Client: Which surface does this antibody Fv cover? Its target is a Secretion system C-terminal sorting domain-containing protein from Cytophagales, possibly a single domain of it.

The target sequence is: MTKDELVIFYNEPDEKVYVKVPAGLETHYQLSNLSGKILQEAVHEKALHDFDLSGLPEGIYFVIVNQDDVIRSKKIIRNLD

The starting Fv is: VH: QVQLQESGPGLVKPSETLSLTCTVSGFSVTSYHLHWVRQAPGKGLEWLGVIYKSGRTYYNTPFTSRLTISVDTSKNQFSLKLSSVTAADTAVYYCARMDNSTLGHWGQGTLVTVSS VL: EIVLTQSPDFQSVTPKEKVTITCRASQSVEFFLHWYQQKPDQSPKLLIKHADELESGIPSRFSGSGSGTDFTLTINSLEAEDAATYYCQQSVGPPLTFGQGTKLEIK

Backbone model:
Amino acid sequence: MTKDELVIFYNEPDEKVYVKVPAGLETHYQLSNLSGKILQEAVHEKALHDFDLSGLPEGIYFVIVNQDDVIRSKKIIRNLD
Amino acid sequence: QVQLQESGPGLVKPSETLSLTCTVSGFSVTSYHLHWVRQAPGKGLEWLGVIYKSGRTYYNTPFTSRLTISVDTSKNQFSLKLSSVTAADTAVYYCARMDNSTLGHWGQGTLVTVSS
Amino acid sequence: EIVLTQSPDFQSVTPKEKVTITCRASQSVEFFLHWYQQKPDQSPKLLIKHADELESGIPSRFSGSGSGTDFTLTINSLEAEDAATYYCQQSVGPPLTFGQGTKLEIK
């Protein structure tokens, strides 16, 4: 992961987590639950990726982003008020 | 091809309930978050609320006591009921489907006039 | 509630000119700021999503920029058919909110 901007943002109105990275490098995206089970994943070079959390129970999830030897992660709290 | 179409009475008396139906085709009402938006004549767009895929709803603050959004899965429709209407509720009402945080598909809109 | 303030409210413009419309959010919306075009007696039409992504089928003379609180819609060479009202909209809430609109007319 470069020093450039990495954005991981849970957008509640559409129940998706968006991941924005610098374009042009192969990036591995993973969404996992609290127990570490990988629920969704993708590999591509686009600057924007999304995970659809609709249909998942409320709770804690992790987004893991691996770009060119750099791994970053963020905890996502899904609350269904 | 994705389509949404609003239907319902064009005239509603004050204090009564405004009731509209959105009939959709090209997708299932259970597969997307579905929204209602209105526009008073000559005014801007006002978001009313959403029904999520799960069936949960969220209503814009001014409407929390008067608005109900619901789904009929057997007819592939979703609906709006707005109770205790006044002249201020006169507007064009739109249904819309959310795609990736955006309202990418809209119905053509239906005018509802609140008048004695 | 996140308030979106557009500028200007109204602009009379000559074809072929560059038009710039701004939208300011009362708090950060990240990149979740979208632009819609609405012509008289029509439903809104999505132009720009996620601040700067052109929607499929929209002419390339339209572009968007910005992040956080300050956003811009640009029409690089105005055509007569672009006479319409333009709205910004944020999707970070709920509630979702729209700017008050910017009406463009042809001189």

Consultant: It covers a face of beta strands bearing the target's F9, N11, Y18 and L48, along with the adjoining loop around P13 and D14. The light chain lies mostly over the aromatic and hydrophobic residues, while the heavy chain meets a more polar region that includes the target's D14, E15 and D52. Numbering runs sequentially along each chain and follows no antibody scheme. All structures and outcomes here are computed predictions, with no binding measurements behind them.

Client: Taking the start as the working design, what does light-chain F to M at position 32 do?

Consultant: It ranks about the same, so the working design is unchanged. Light-chain F32, in CDR-L1, rests against the target's F9, N11 and Y18, and methionine reaches the same residues. A flexible hydrophobic side chain can apparently stand in for the ring.

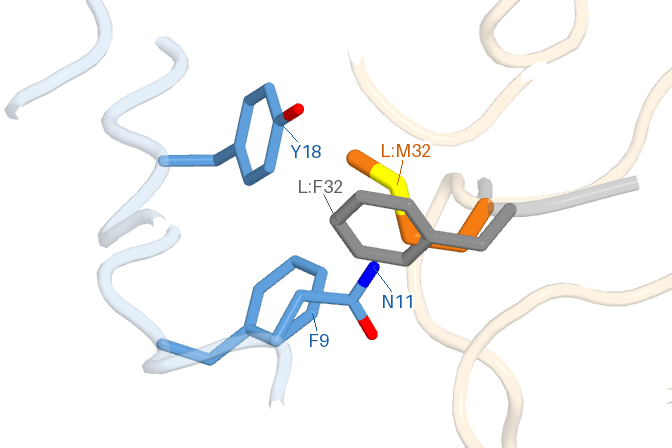
Light-chain F to M at position 32, with the old side chain gray, the new one orange and the target's F9, N11 and Y18 blue. In every panel, a dashed line is a polar contact in that particular model; the discussion ignores those that don't recur across predictions.

Client: And light-chain V to Y at position 92?

Consultant: The ranking hardly moves, and valine stays. Either residue at this CDR-L3 position lies against the target's F9. Tyrosine finds no new partner, while heavy-chain S101 loses its side-chain hydrogen bonds to the target's N11, D14 and Y18.

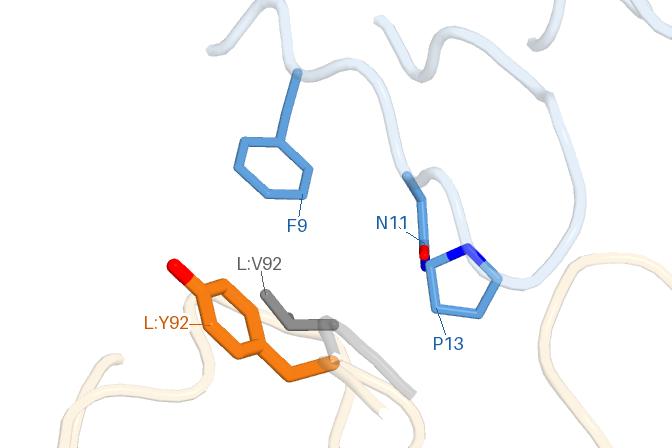
Light-chain V to Y at position 92, beside the target's F9, N11 and P13.

Client: What about light-chain E to Y at position 30?

Consultant: That variant ranks lower and is dropped. Light-chain E30 leans on the target's F9, but with tyrosine the antibody cannot be placed reliably. Pairing aromatic rings can be favorable, though a bulky, rigid ring may not fit here.

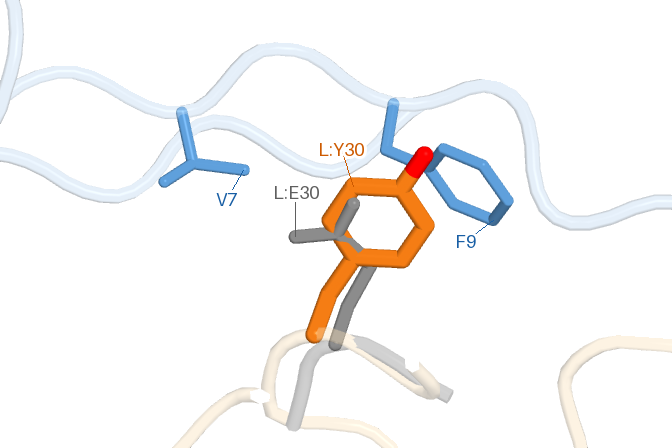
Light-chain E to Y at position 30, near the target's V7 and F9.

Client: How does light-chain S to R at position 91 fare?

Consultant: It ranks lower, so serine remains. The backbone of light-chain S91 hydrogen-bonds to the target's N11, whereas the arginine variant has no dependable arrangement to inspect. My inference is that a long, charged side chain is hard to accommodate at this spot.

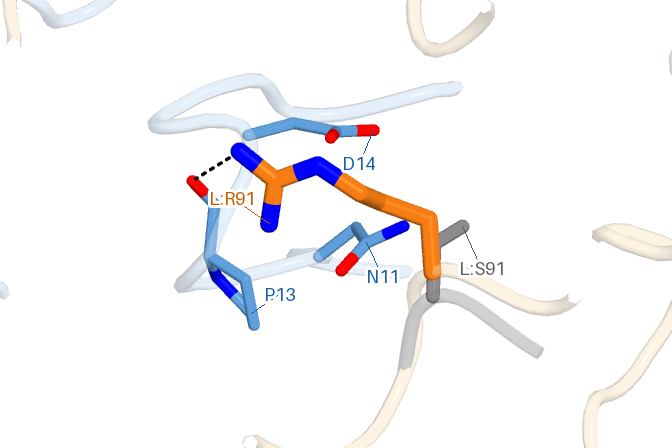
Light-chain S to R at position 91, with the target's N11, P13 and D14.

Client: What happens with light-chain F to Y at position 32?

Consultant: The variant ranks far lower and is discarded. Phenylalanine's contacts with the target's F9, N11 and Y18 give way to an uncertain complex. Tyrosine adds only a hydroxyl, and methionine is tolerated, so the site probably lacks room or a partner for that polar tip.

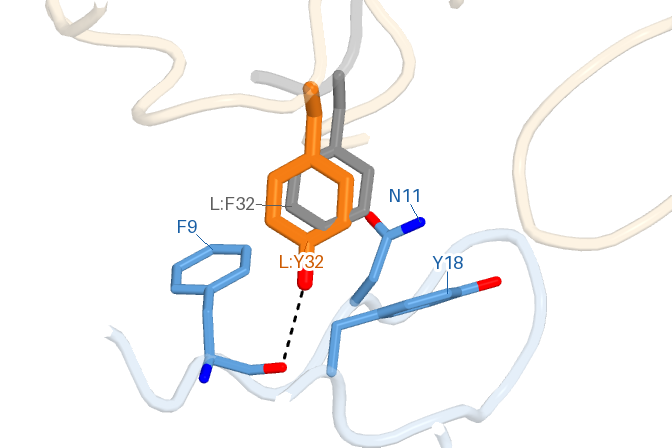
Light-chain F to Y at position 32, among the target's F9, N11 and Y18.

Client: And heavy-chain H to R at position 33?

Consultant: Arginine ranks far lower, so histidine stays. Heavy-chain H33, in CDR-H1, fits against the target's D14 and E15, hydrogen-bonding to E15 and the D14 backbone. No trustworthy placement emerges with arginine. Despite the acidic neighbors, histidine's compact shape seems to matter more than a positive charge.

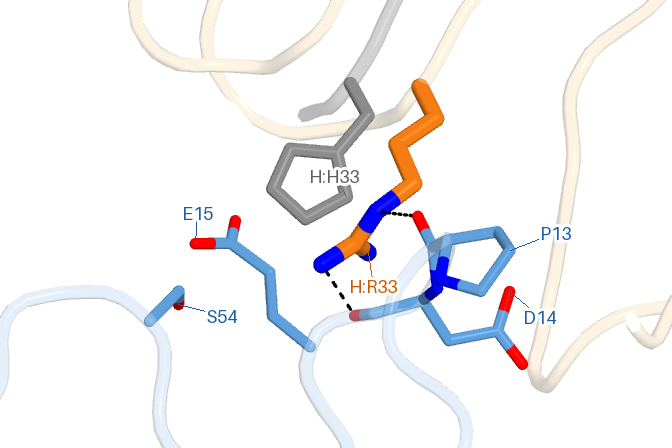
Heavy-chain H to R at position 33, with the target's P13, D14, E15 and S54.

Client: Suppose heavy-chain S to D at position 101 comes with light-chain V to I at position 92?

Consultant: Together they rank far lower, and neither is kept. Heavy-chain S101, in CDR-H3, hydrogen-bonds to the target's N11, D14 and Y18, and light-chain V92 touches its F9. The variant's contacts are unresolved. Aspartate could repel the target's D14, but the pairing prevents blaming either mutation alone.

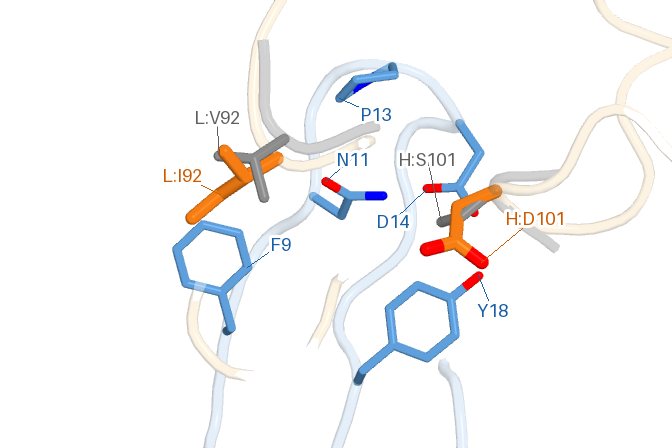
Heavy-chain S to D at position 101 and light-chain V to I at position 92, with the target's F9, N11, P13, D14 and Y18.

Client: What about heavy-chain S to G at position 101?

Consultant: It ranks level with the working design, which keeps serine. Glycine gives up the side-chain hydrogen bonds and retains only a backbone bond to the target's D14. That suggests the serine hydroxyl is dispensable, however well connected it looks.

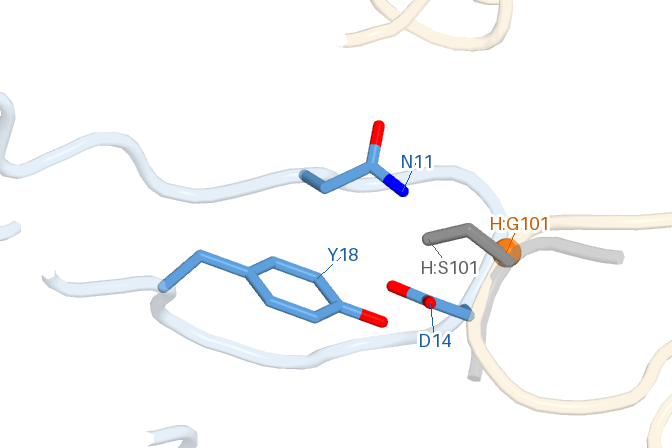
Heavy-chain S to G at position 101, beside the target's N11, D14 and Y18.

Client: And heavy-chain S to M at position 101?

Consultant: This one ranks far lower and is set aside. Serine nestles by the target's N11, D14 and Y18, while methionine leaves the prediction without a settled interface. Since glycine is accepted, limited space is the likely explanation.

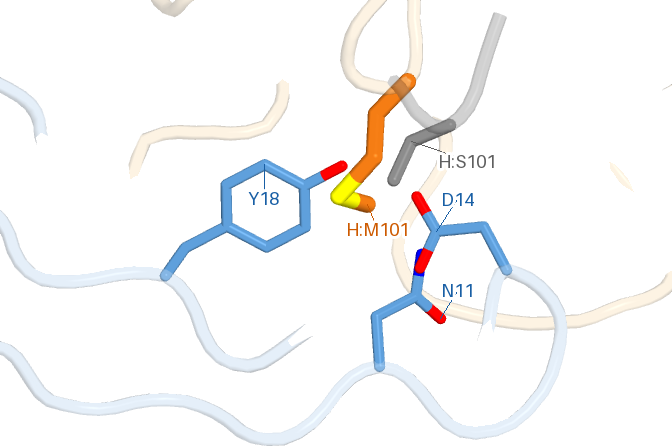
Heavy-chain S to M at position 101, beside the target's N11, D14 and Y18.

Client: How do light-chain H to I at position 50 and V to D at position 92 do together?

Consultant: They rank far lower, and both are dropped. Light-chain H50 only grazes the target's Y18 and L48, and light-chain V92 rests on its F9. The mutated complex is too uncertain to read. Putting a carboxylate against that ring may be costly, though the isoleucine could also contribute.

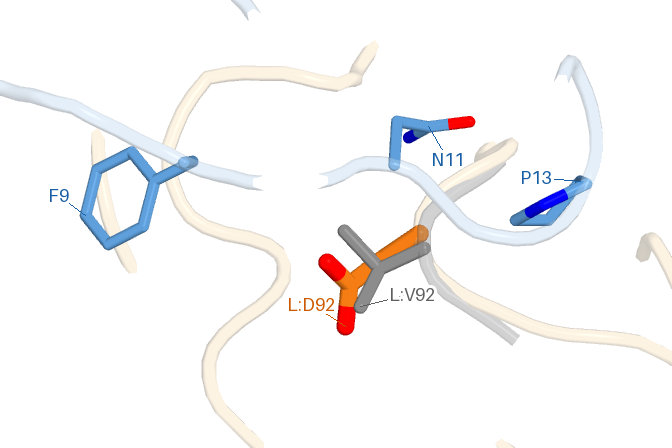
Light-chain V to D at position 92, near the target's F9, N11 and P13.

Client: What of heavy-chain N to K at position 100 with light-chain G to S at position 93?

Consultant: The pair ranks higher and becomes the working design. Heavy-chain N100 hydrogen-bonds to the target's K16, whereas lysine forms a salt bridge with the target's D50. Light-chain position 93 just brushes the target's P13 before and after. Elsewhere, heavy-chain Y52 eases off the target's E15, and heavy-chain S101 loses its side-chain bond to the target's Y18. The salt bridge is a plausible cause, but this variant does not separate the mutations.

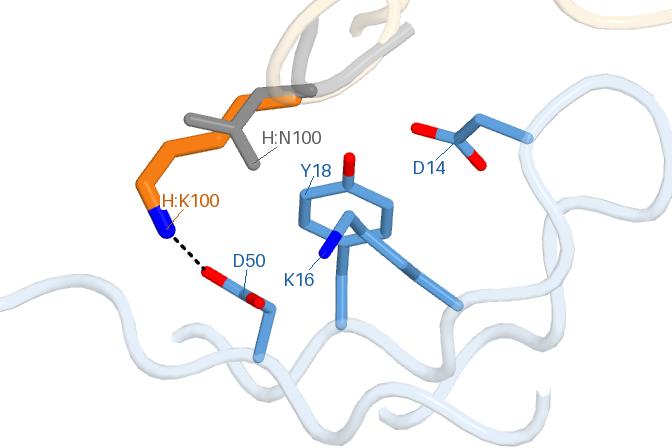
Heavy-chain N to K at position 100, with the target's D14, K16, Y18 and D50.

Client: Then what does heavy-chain K to L at position 100 do?

Consultant: Leucine ranks lower, so lysine is retained. Contact with the target's Y18 and D50 replaces the salt bridge, and heavy-chain S101 regains its bond to that Y18. These apparently fail to compensate, which supports a positive charge opposite the target's D50.

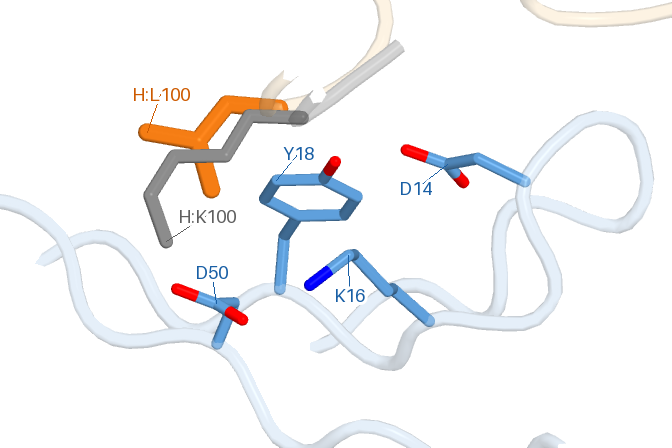
Heavy-chain K to L at position 100, with the target's D14, K16, Y18 and D50.

Client: And heavy-chain Y to K at position 52?

Consultant: It ranks higher and is carried forward. In the working design, this CDR-H2 tyrosine only skims the target's P13 and E15. Lysine donates a hydrogen bond to the backbone of the target's E12. Heavy-chain R56 also gains a salt bridge to the target's E15, while approaching its like-charged R78. A flexible, positive donor seems well suited to this acidic stretch.

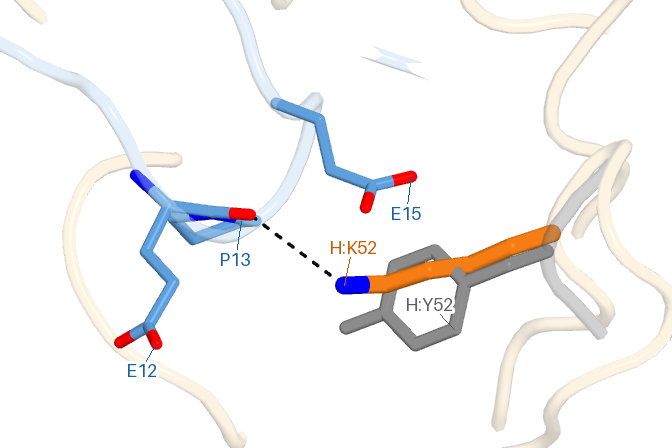
Heavy-chain Y to K at position 52, near the target's E12, P13 and E15.

Client: How about heavy-chain H to Y at position 33?

Consultant: Tyrosine ranks lower and is not adopted. It touches the target's D14 and E15 and hydrogen-bonds to E15, but lacks histidine's bond to the D14 backbone. Heavy-chain R56 also loses its bridge to the target's E15 and its proximity to R78 there. With arginine also disfavored, I infer that the site prefers a compact donor to the backbone.

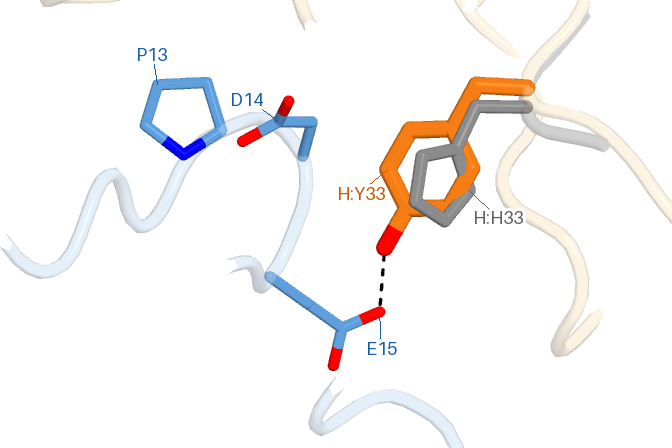
Heavy-chain H to Y at position 33, beside the target's P13, D14 and E15.

Client: What does light-chain S to R at position 93 change?

Consultant: The rank is essentially unchanged, and serine stays. Both side chains make only glancing contact with the target's P13, which may be why such a different residue matters so little.

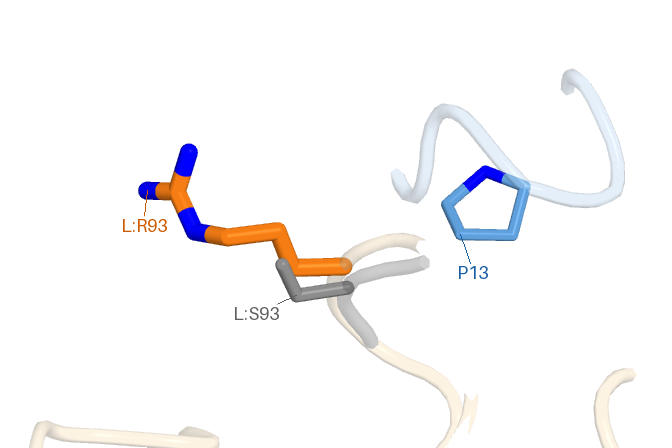
Light-chain S to R at position 93, near the target's P13.

Client: And light-chain P to F at position 94?

Consultant: Phenylalanine ranks higher and joins the working design. Both residues sit against the target's P13, but an aromatic face is often a good partner for a proline ring. Meanwhile, heavy-chain K52 takes over the salt bridge to the target's E15 from heavy-chain R56, which is no longer close to the target's R78. The gain could reflect packing, this rearrangement of charges, or both.

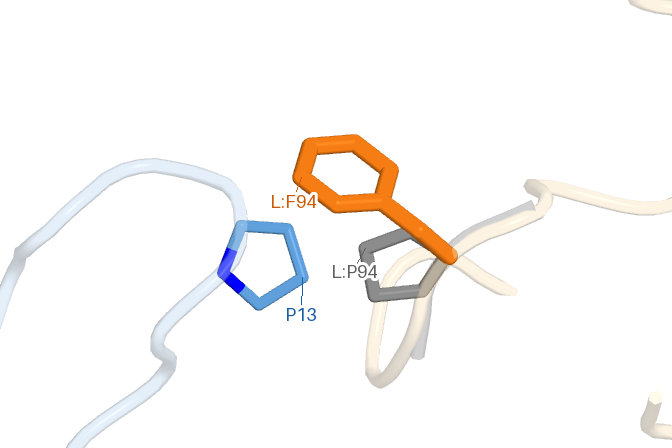
Light-chain P to F at position 94, near the target's P13.

Client: What about light-chain S to M at position 91?

Consultant: It ranks about equally, so serine is kept. Methionine preserves the backbone bond to the target's N11 and adds contact with its P13. Heavy-chain K52 also settles against that proline, and heavy-chain S101 against the target's D14 and Y18. The contacts do not explain why this extra packing brings no gain.

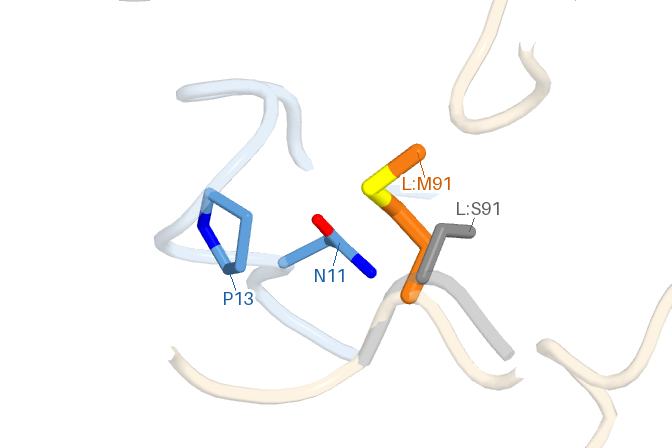
Light-chain S to M at position 91, with the target's N11 and P13.

Client: And light-chain E to L at position 30?

Consultant: The ranking holds steady, and glutamate remains. Leucine lies against the target's F9 as glutamate does. The negative charge therefore seems unnecessary, and tyrosine's lower rank more likely comes from its shape.

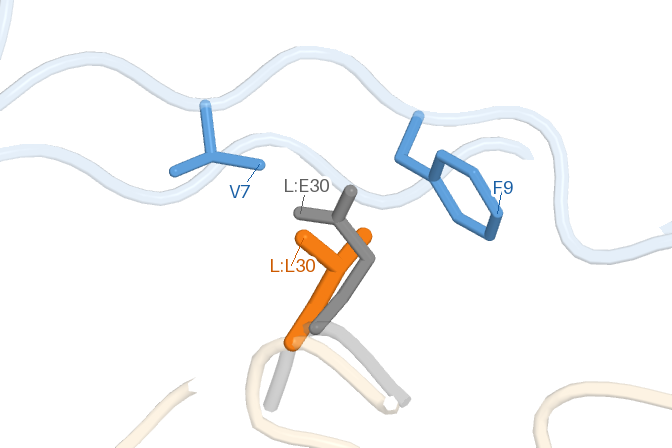
Light-chain E to L at position 30, near the target's V7 and F9.

Client: Which design ranks highest overall?

Consultant: It is the current working design: VH: QVQLQESGPGLVKPSETLSLTCTVSGFSVTSYHLHWVRQAPGKGLEWLGVIKKSGRTYYNTPFTSRLTISVDTSKNQFSLKLSSVTAADTAVYYCARMDKSTLGHWGQGTLVTVSS VL: EIVLTQSPDFQSVTPKEKVTITCRASQSVEFFLHWYQQKPDQSPKLLIKHADELESGIPSRFSGSGSGTDFTLTINSLEAEDAATYYCQQSVSFPLTFGQGTKLEIK

It carries heavy-chain Y to K at position 52 and N to K at position 100, plus light-chain G to S at position 93 and P to F at position 94. It ranks far higher than the start, and its interface is predicted with confidence.

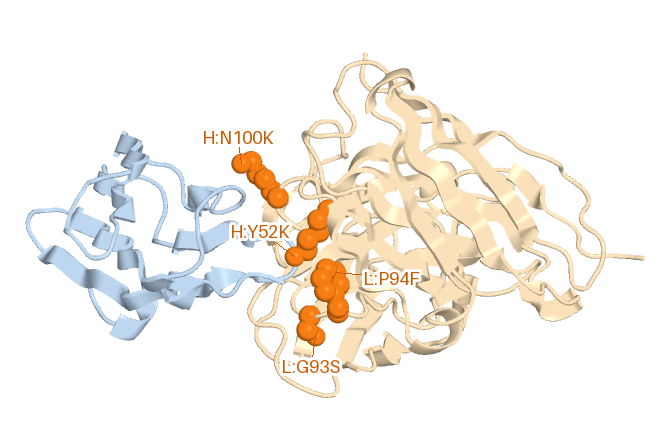
The whole final complex, with the target pale blue, the binder pale orange and side chains that differ from the start as orange spheres.

Client: So what does this target want from a binder?

Consultant: The predictions favor well-placed lysines facing its acidic residues. Heavy-chain K100 pairs with the target's D50, despite the target's K16 nearby. In the final model, heavy-chain K52 bridges to the target's E15 and D81 and hydrogen-bonds to its backbone at E12 and P13. Heavy-chain K53 pairs with the target's D52, and light-chain D52 with the target's K20, though no variant tests either.

They also favor nonpolar cover from the light chain: phenylalanine at 94 over the target's P13, and phenylalanine or methionine at 32 against its F9 and Y18. Light-chain F31 and V92 extend that cover. Beside the target's D14, they prefer compact heavy-chain residues, with histidine at 33 and serine or glycine at 101.

The modelled results argue against tyrosine at light-chain 30 or 32, arginine at light-chain 91, arginine or tyrosine at heavy-chain 33, leucine at heavy-chain 100 and methionine at heavy-chain 101. Aspartate at heavy-chain 101 or light-chain 92 is also suspect, although each appears only alongside another mutation.